# Side-chain swaps in an antibody Fv directed at ATG27

The target is autophagy-related protein 27 (ATG27) from Vanderwaltozyma polyspora.

Target sequence: LKCANNRVLRKYHIDKHSAKKSVARDTPPSKTTEKWYVNPCEEHPADDIYDGCDKSDDICGIVMVDLPVFNKDPFVIKRIEATDMASFTATEESNALVLRYTGISWGQNMVAANIRYFCDKNSNEDEITSSIWANNDISIIIKGPSGCKK

Starting Fv, with heavy (HC) and light (LC) chains each numbered sequentially: VH: QVQLVQSGAEVKKPGSSVKVSCKASGYTFTDYWMNWVRQAPGQGLEWIGIIYPGDSDTRYNAKFQGRVTITVDKSTTTAYMELSSLRSEDTAVYFCARHESSGWYEAFDIWGQGTTVTVSS VL: DIQMTQSPSSLSASVGDRVTITCKASQSIRNYVAWYQQKPGKAPKFLIYYASSLQSGVPDRFSGSGSGTDFTLTISSLQPEDFATYFCQQYYSYPYTFGQGTKLEIK

Predicted structure:
Amino acid sequence: LKCANNRVLRKYHIDKHSAKKSVARDTPPSKTTEKWYVNPCEEHPADDIYDGCDKSDDICGIVMVDLPVFNKDPFVIKRIEATDMASFTATEESNALVLRYTGISWGQNMVAANIRYFCDKNSNEDEITSSIWANNDISIIIKGPSGCKK
Amino acid sequence: QVQLVQSGAEVKKPGSSVKVSCKASGYTFTDYWMNWVRQAPGQGLEWIGIIYPGDSDTRYNAKFQGRVTITVDKSTTTAYMELSSLRSEDTAVYFCARHESSGWYEAFDIWGQGTTVTVSS
Amino acid sequence: DIQMTQSPSSLSASVGDRVTITCKASQSIRNYVAWYQQKPGKAPKFLIYYASSLQSGVPDRFSGSGSGTDFTLTISSLQPEDFATYFCQQYYSYPYTFGQGTKLEIK
Repeated sequence: LKCANNRVLRKYHIDKHSAKKSVARDTPPSKTTEKWYVNPCEEHPADDIYDGCDKSDDICGIVMVDLPVFNKDPFVIKRIEATDMASFTATEESNALVLRYTGISWGQNMVAANIRYFCDKNSNEDEITSSIWANNDISIIIKGPSGCKK
Repeated sequence: QVQLVQSGAEVKKPGSSVKVSCKASGYTFTDYWMNWVRQAPGQGLEWIGIIYPGDSDTRYNAKFQGRVTITVDKSTTTAYMELSSLRSEDTAVYFCARHESSGWYEAFDIWGQGTTVTVSS
Repeated sequence: DIQMTQSPSSLSASVGDRVTITCKASQSIRNYVAWYQQKPGKAPKFLIYYASSLQSGVPDRFSGSGSGTDFTLTISSLQPEDFATYFCQQYYSYPYTFGQGTKLEIK
């Protein structure tokens, strides 16, 4: 009930949606794939989430390396998970719903995640439009119905 | 000083209704969820329902659906629970209890003192 | 509805004893468990939330543990004021449900 009873989140359609995205980048001699799953309300898990993610994750990030020149299977080099153990706040900025998670373990490091939801009334689904690392933080932008007030 | 103060004990006949009040003080009434819980003599606790005073969003335990109405009056910072068609098994102590709305942890941190409702012929 | 089953129903112990009370949920509720202490004629007193987080002002002899379906309340060195009934509660989903209670009595 965490989203239904949170005084900020309950004003938004965020409890009905999850989002996932796979982004590939050339990083010669390899190819890097980032897979992101965002489901802060845990009430609408995606049916086919990525290997290494759990349906109960609020945020899951998997970074894989593919070495096709060497004909090797892709392997995971980074895994980021935010669950109910991470510190969490929800705030409103001028035109975005903002979720901030802190205390996320990544190896021996602690990282933070910032999820910004922008309303897109023309979409039935949330779309991750940006995933950017800066200063050990991951910033994710989502456009879709979750950023729209009820 | 945060507190919830409930109305006094009630003795009711079967088939009648009871309305219990819960006056909140010492905090922002519209920022916390208000719950109602009962405890029959010698028994455990049973959740009745919840209301968010900020917008009156209300949920009930299905066991009480159709017999219970939970309301608030923001001007007096008071929550109400009305139970109708009373039966002898509704004899219990009725509690109001709050939990916060700004985090994920919905434990009942402040309880009212309880209101004894006795249903007898 | 998620059933919460406490064990034992009652327990006799002496001052200074270490006491454990368990609570089992009928399905996974992650860490969305609270523990309460209740003395006769009084409202429950909040002790622990999120399975293991101690409420401010609660003595540190109280601790909680567990996740998923199995949860434990521990009192490390029982004091005279700890004789009461203890309840677990899940707040994972509506309706919120409580364990049937564990009555802790002086031996």

Every structure and binding verdict here comes from a computed prediction of the interface, not a measurement.

## Candidate 1

HC p.Ser101Phe leaves predicted binding as poor as at the start. Neither the small hydroxyl nor the aromatic ring in CDR-H3 yields a reliable pose, so the starting Fv remains the baseline.

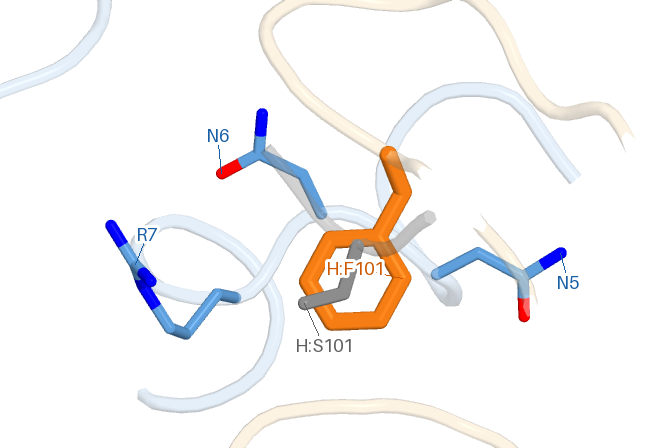
HC p.Ser101Phe beside target Asn5, Asn6 and Arg7, with the old side chain gray, the new one orange and target residues blue. Throughout, dashed lines are the polar contacts of just the one model drawn; a bond that most other predictions lack is treated as absent in the text.

## Candidate 2

With HC p.Tyr52Asp, predicted affinity stays equally low. An acid replaces a ring in CDR-H2, but the Fv's placement remains uncertain and the swap is dropped.

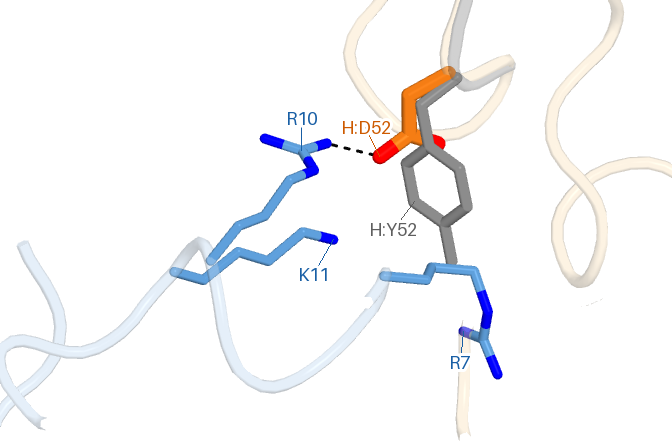
HC p.Tyr52Asp near target Arg7, Arg10 and Lys11, with the old binder overlaid on the new pose.

## Candidate 3

HC p.Tyr52Trp / HC p.Ser101Phe / LC p.Asn31Arg makes no difference to predicted binding. More aromatic surface in the HC loops and a positive charge in CDR-L1 produce no dependable contacts. The baseline stands.

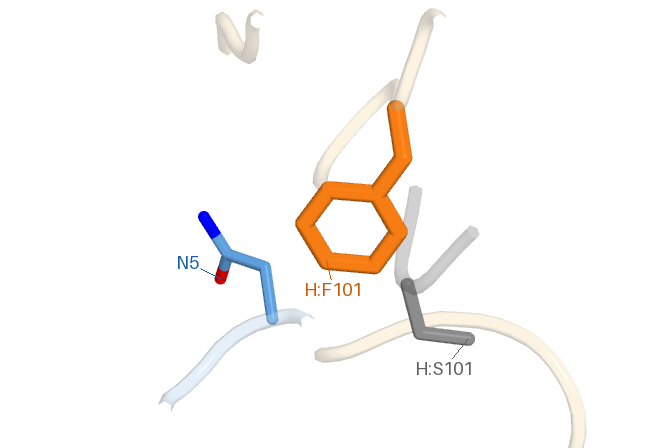
HC p.Ser101Phe near target Asn5, with the old binder overlaid on the new pose.

## Candidate 4

For HC p.Ser101His / LC p.Asn31Ser / LC p.Ala34Asn, expected affinity is just as poor. These polar replacements in CDR-H3 and CDR-L1 leave the binding mode unresolved, and none is kept.

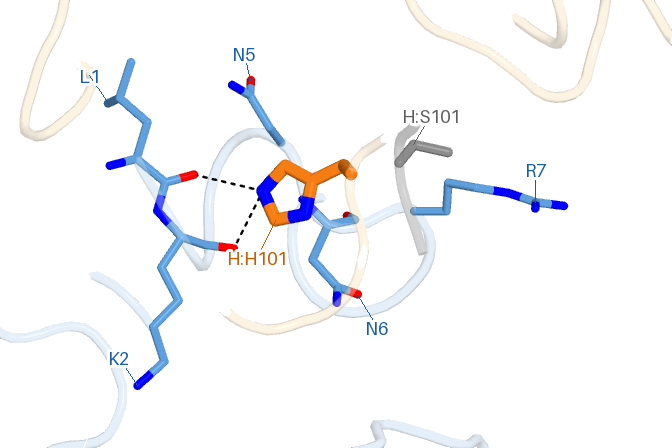
HC p.Ser101His with target Leu1, Lys2, Asn5, Asn6 and Arg7.

## Candidate 5

With HC p.His99Leu / LC p.Arg30Lys / LC p.Tyr50Trp / LC p.Ser53Thr / LC p.Gln55Glu, predicted affinity increases greatly, and this becomes the baseline.

A credible pose appears where there was none. LC Lys30 in CDR-L1 forms a salt bridge with target Asp84, while LC Trp50 in CDR-L2 lies against target Asp84 and Met85. HC Leu99 only grazes target Asn5, and LC Thr53 and Glu55 make no lasting contact. Charge pairing beside hydrophobic packing plausibly suits this target loop, but the gain cannot be assigned to any one swap.

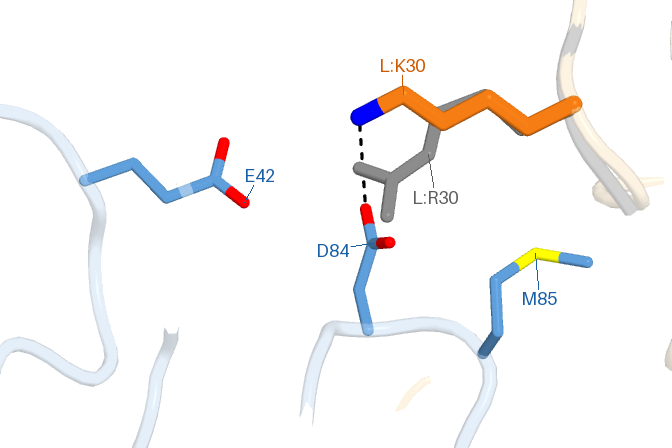
LC p.Arg30Lys near target Glu42, Asp84 and Met85, with the old binder overlaid on the new pose.

## Candidate 6

HC p.Tyr52Trp / HC p.Ser101Val / LC p.Lys30Arg leaves predicted affinity about the same, and the baseline holds.

HC Ser101 hydrogen-bonds to the backbone of target Asn5 and Arg7, while its own backbone bonds to target Asn6 and Arg7. Valine merely rests against Asn5, and HC Tyr32 and Glu100 lose their hold on target Arg7. Meanwhile, HC Trp52 covers target Arg7 as well as the Arg10 that tyrosine touches, and LC Arg30 bridges to target Glu42 as well as Asp84. Gains and losses may cancel.

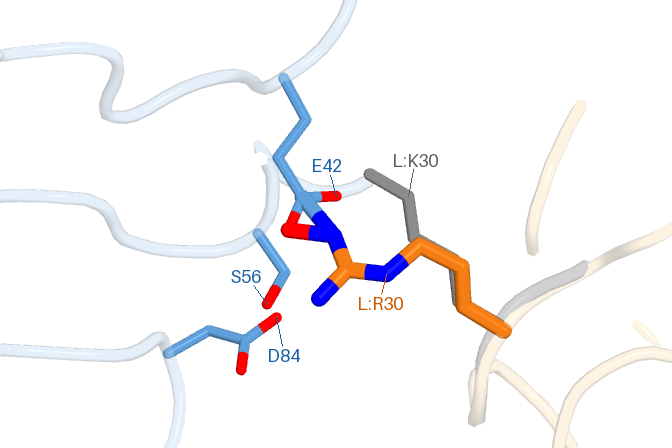
LC p.Lys30Arg near target Glu42, Ser56 and Asp84, with the old binder overlaid on the new pose.

## Candidate 7

Predicted binding with HC p.Ser101Phe / LC p.Lys30Arg is far weaker, and the pair is discarded. The serine's hydrogen bonds and the lysine's salt bridge give way to a complex with no trustworthy pose. Because candidate 6 accommodates LC Arg30, the bulky phenylalanine is the likelier cause, though it is not isolated here.

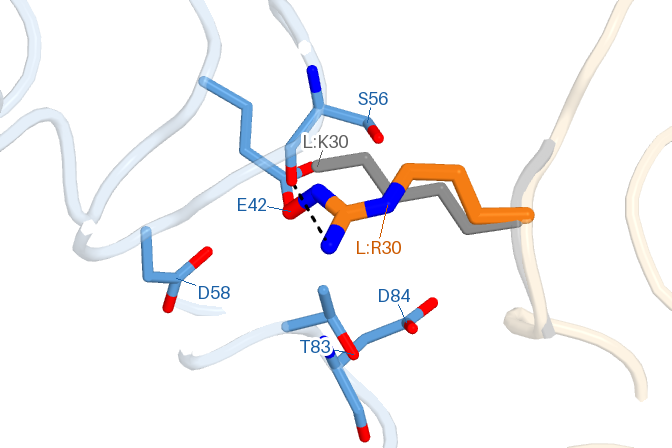
LC p.Lys30Arg near target Glu42, Asp58 and Asp84, with the old binder overlaid on the new pose.

## Candidate 8

HC p.Trp104Phe / HC p.Ala107Tyr / LC p.Trp50Lys is expected to enhance affinity slightly, and all three swaps enter the baseline.

In CDR-H3, HC Phe104 retains the tryptophan's packing against target Lys2, Asp84, Phe88 and Tyr101, losing Cys3 and Leu9 but reaching Asp58. LC Lys50 trades packing on target Asp84 and Met85 for a hydrogen bond to the target Ala86 backbone. HC Tyr107, like the alanine, has no persistent partner, while LC Tyr32 now meets target Leu1. These mixed changes do not reveal the source of the small gain.

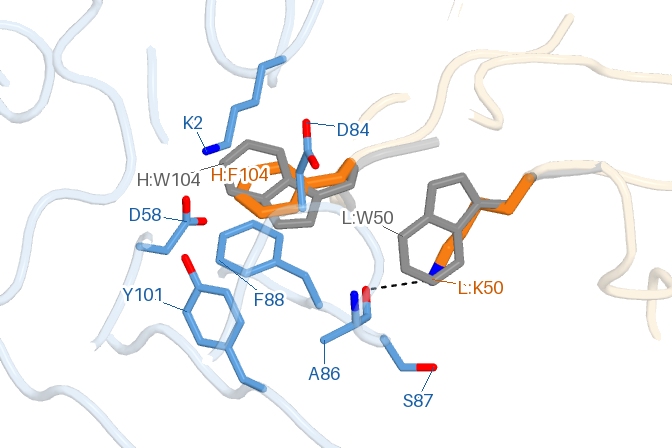
HC p.Trp104Phe / LC p.Trp50Lys among target Lys2, Asp58, Asp84, Ala86, Phe88 and Tyr101.

## Candidate 9

With HC p.Tyr52Trp / HC p.Ser101Phe / HC p.Phe104Trp, predicted affinity decreases sharply, so the baseline is retained. The Fv can no longer be placed reliably. Both tryptophans have appeared in well-defined complexes, which again casts suspicion on replacing the hydrogen-bonded HC Ser101 with a large ring.

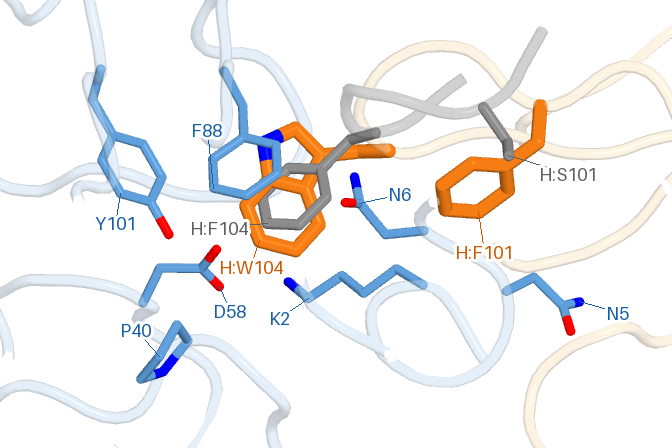
HC p.Ser101Phe / HC p.Phe104Trp with target Lys2, Asn5, Asn6, Pro40 and Phe88.

## Candidate 10

For HC p.Tyr52Trp / HC p.Phe104Trp / LC p.Lys30Arg, predicted binding is stronger, giving a new baseline.

HC Trp104 gives up target Tyr101 but reaches Cys3, Asn6 and Leu9, and it donates a hydrogen bond to target Asp58, which a phenyl ring cannot do. HC Trp52 adds target Arg7 to its Arg10 contact, offering a broad aromatic face suited to arginines. LC Arg30 preserves the bridge to target Asp84 and also touches Met85.

Elsewhere, HC Asp31 pairs with target Lys11 and LC Lys50 bonds to the target Met85 backbone, although LC Tyr32 and Tyr91 release target Leu1. Any of the three swaps may contribute to the gain.

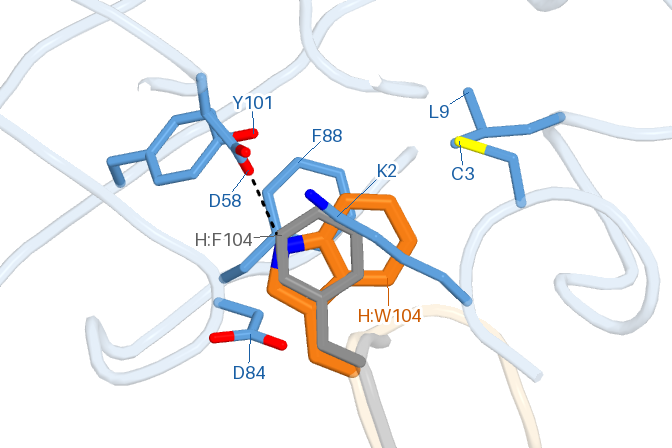
HC p.Phe104Trp among target Lys2, Cys3, Leu9, Asp58, Asp84, Phe88 and Tyr101.

## Candidate 11

HC p.Ser101Phe alone is expected to reduce affinity greatly and is not adopted.

The ring lies against target Asn5, Asn6 and Arg7, but the serine's hydrogen bonds to them vanish. HC Tyr32 also loses target Arg7, and HC Asp31 loses its bridge to target Lys11. New contacts, such as HC Trp104 against target Pro40, do not compensate. This isolated swap suggests that nonpolar bulk is a poor substitute for a small hydroxyl fitted to exposed backbone.

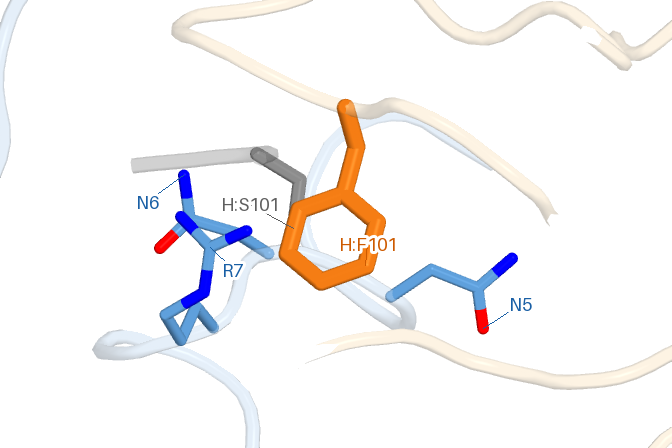
HC p.Ser101Phe beside target Asn5, Asn6 and Arg7.

## Candidate 12

With HC p.Asp31Glu / HC p.Ser101Thr / LC p.Arg30His, predicted binding is probably weaker, and the baseline stays.

HC Thr101 keeps hydrogen bonds to target Asn5 and Asn6 but not Arg7, perhaps because its extra methyl alters the fit. HC Glu31 in CDR-H1 loses the bridge to target Lys11 and only brushes Arg7. LC His30 offers target Asp84 a hydrogen bond in place of a salt bridge. The pose also shifts, further obscuring each swap's role.

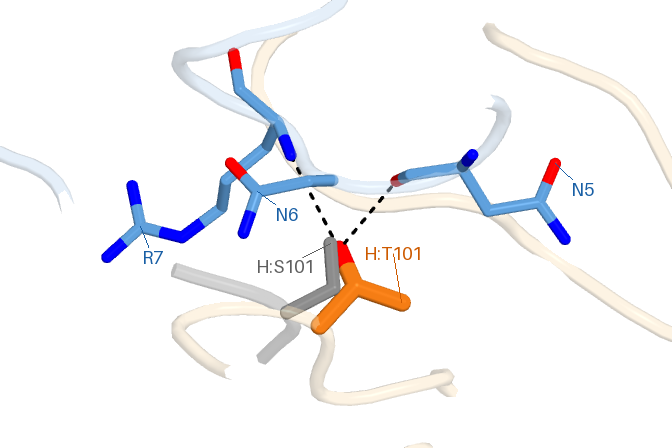
HC p.Ser101Thr beside target Asn5, Asn6 and Arg7.

## Candidate 13

With HC p.Ile50Gln / HC p.Ser102Glu / LC p.Asn31Ser, predicted affinity decreases, and the swaps are set aside.

HC Glu102 retains the serine's backbone bonds to target Asn6 and Ala90 and even adds a salt bridge to Arg7. However, the shorter LC Ser31 scarcely reaches target Met85, and LC Lys50 loses its bond to that residue's backbone. HC Trp33 and Glu106 lose packing against target Asn5 and Leu1, respectively. Neither residue at HC position 50 steadily engages the target. An added salt bridge evidently does not guarantee a net gain.

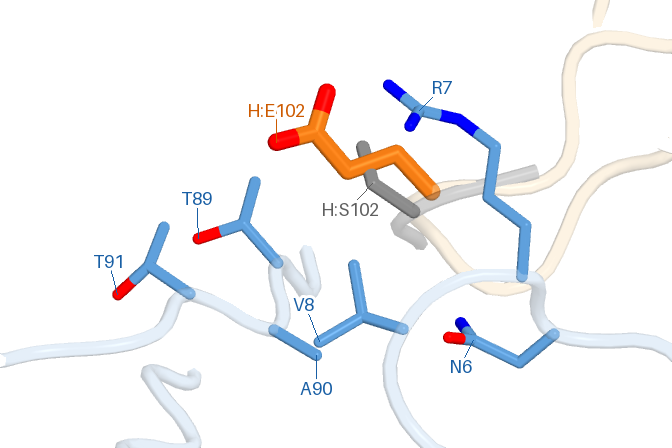
HC p.Ser102Glu with target Asn6, Arg7, Val8, Thr89, Ala90 and Thr91.

## Candidate 14

HC p.Ile50Gln by itself leaves predicted affinity essentially unchanged and is not carried forward.

Neither side chain makes sustained target contact from this CDR-H2 position. HC Trp33 and Glu106 lose the same packing as in candidate 13, while LC Lys50 gains a bond to target Ser87. That candidate's decline therefore probably involves HC Glu102, LC Ser31 or both.

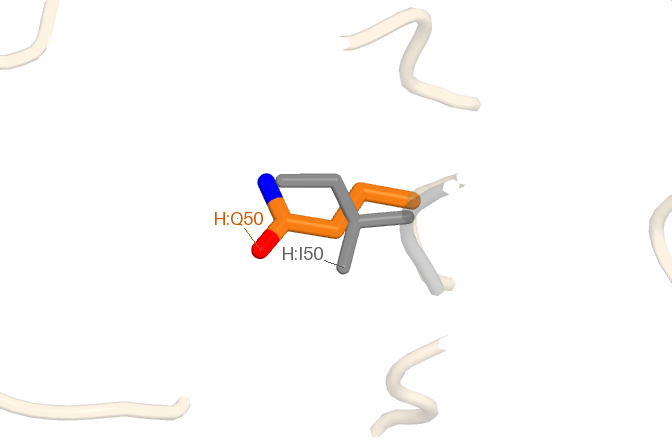
HC p.Ile50Gln, with no target residue near enough to draw.

## What the predictions favor

Candidate 10 is the best design, with far stronger predicted binding than the start and a moderately confident interface. Its net changes are HC p.Tyr52Trp / HC p.His99Leu / HC p.Ala107Tyr / LC p.Tyr50Lys / LC p.Ser53Thr / LC p.Gln55Glu.

Final sequence: VH: QVQLVQSGAEVKKPGSSVKVSCKASGYTFTDYWMNWVRQAPGQGLEWIGIIWPGDSDTRYNAKFQGRVTITVDKSTTTAYMELSSLRSEDTAVYFCARLESSGWYEYFDIWGQGTTVTVSS VL: DIQMTQSPSSLSASVGDRVTITCKASQSIRNYVAWYQQKPGKAPKFLIYKASTLESGVPDRFSGSGSGTDFTLTISSLQPEDFATYFCQQYYSYPYTFGQGTKLEIK

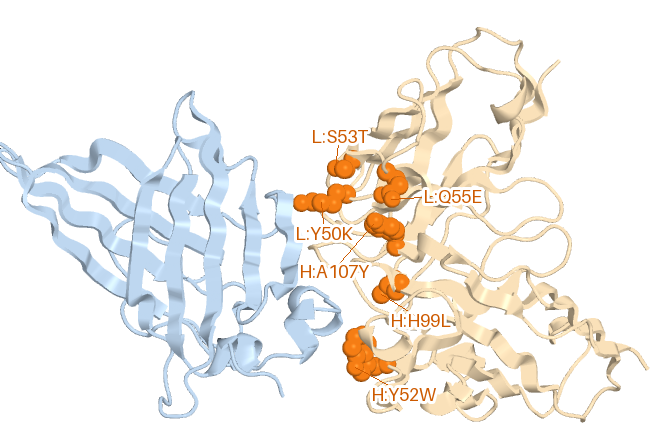
The final complex, with the target pale blue, the binder pale orange and side chains that differ from the start as orange spheres.

The predictions favor a CDR-H3 that hydrogen-bonds along target Asn5 to Arg7, with a small, polar serine at HC 101. They favor an aromatic residue at HC 104 against target Lys2, Asp84 and Phe88. Phenylalanine serves there, while tryptophan can also bond to target Asp58.

In the best model, the target's basic Arg7, Arg10 and Lys11 meet aromatic HC Tyr32, Trp33 and Trp52 and acidic HC Asp31, Asp55, Asp57 and Glu100. The target's Asp84 to Ala86 loop takes a positive charge at LC 30, packing from LC Asn31 and hydrogen bonds from LC Lys50. LC Tyr94 and Tyr96 hold target Leu1 and Asn5. These pairings rest on modelled contacts and grouped swaps, so their individual worth is uncertain.

The predictions argue against combinations that loosen contact with target Met85 and, less surely, those that give up the salt bridges to target Lys11 and Asp84. Most clearly, they disfavor phenylalanine at HC 101, where packing comes at the cost of hydrogen bonds to the target backbone.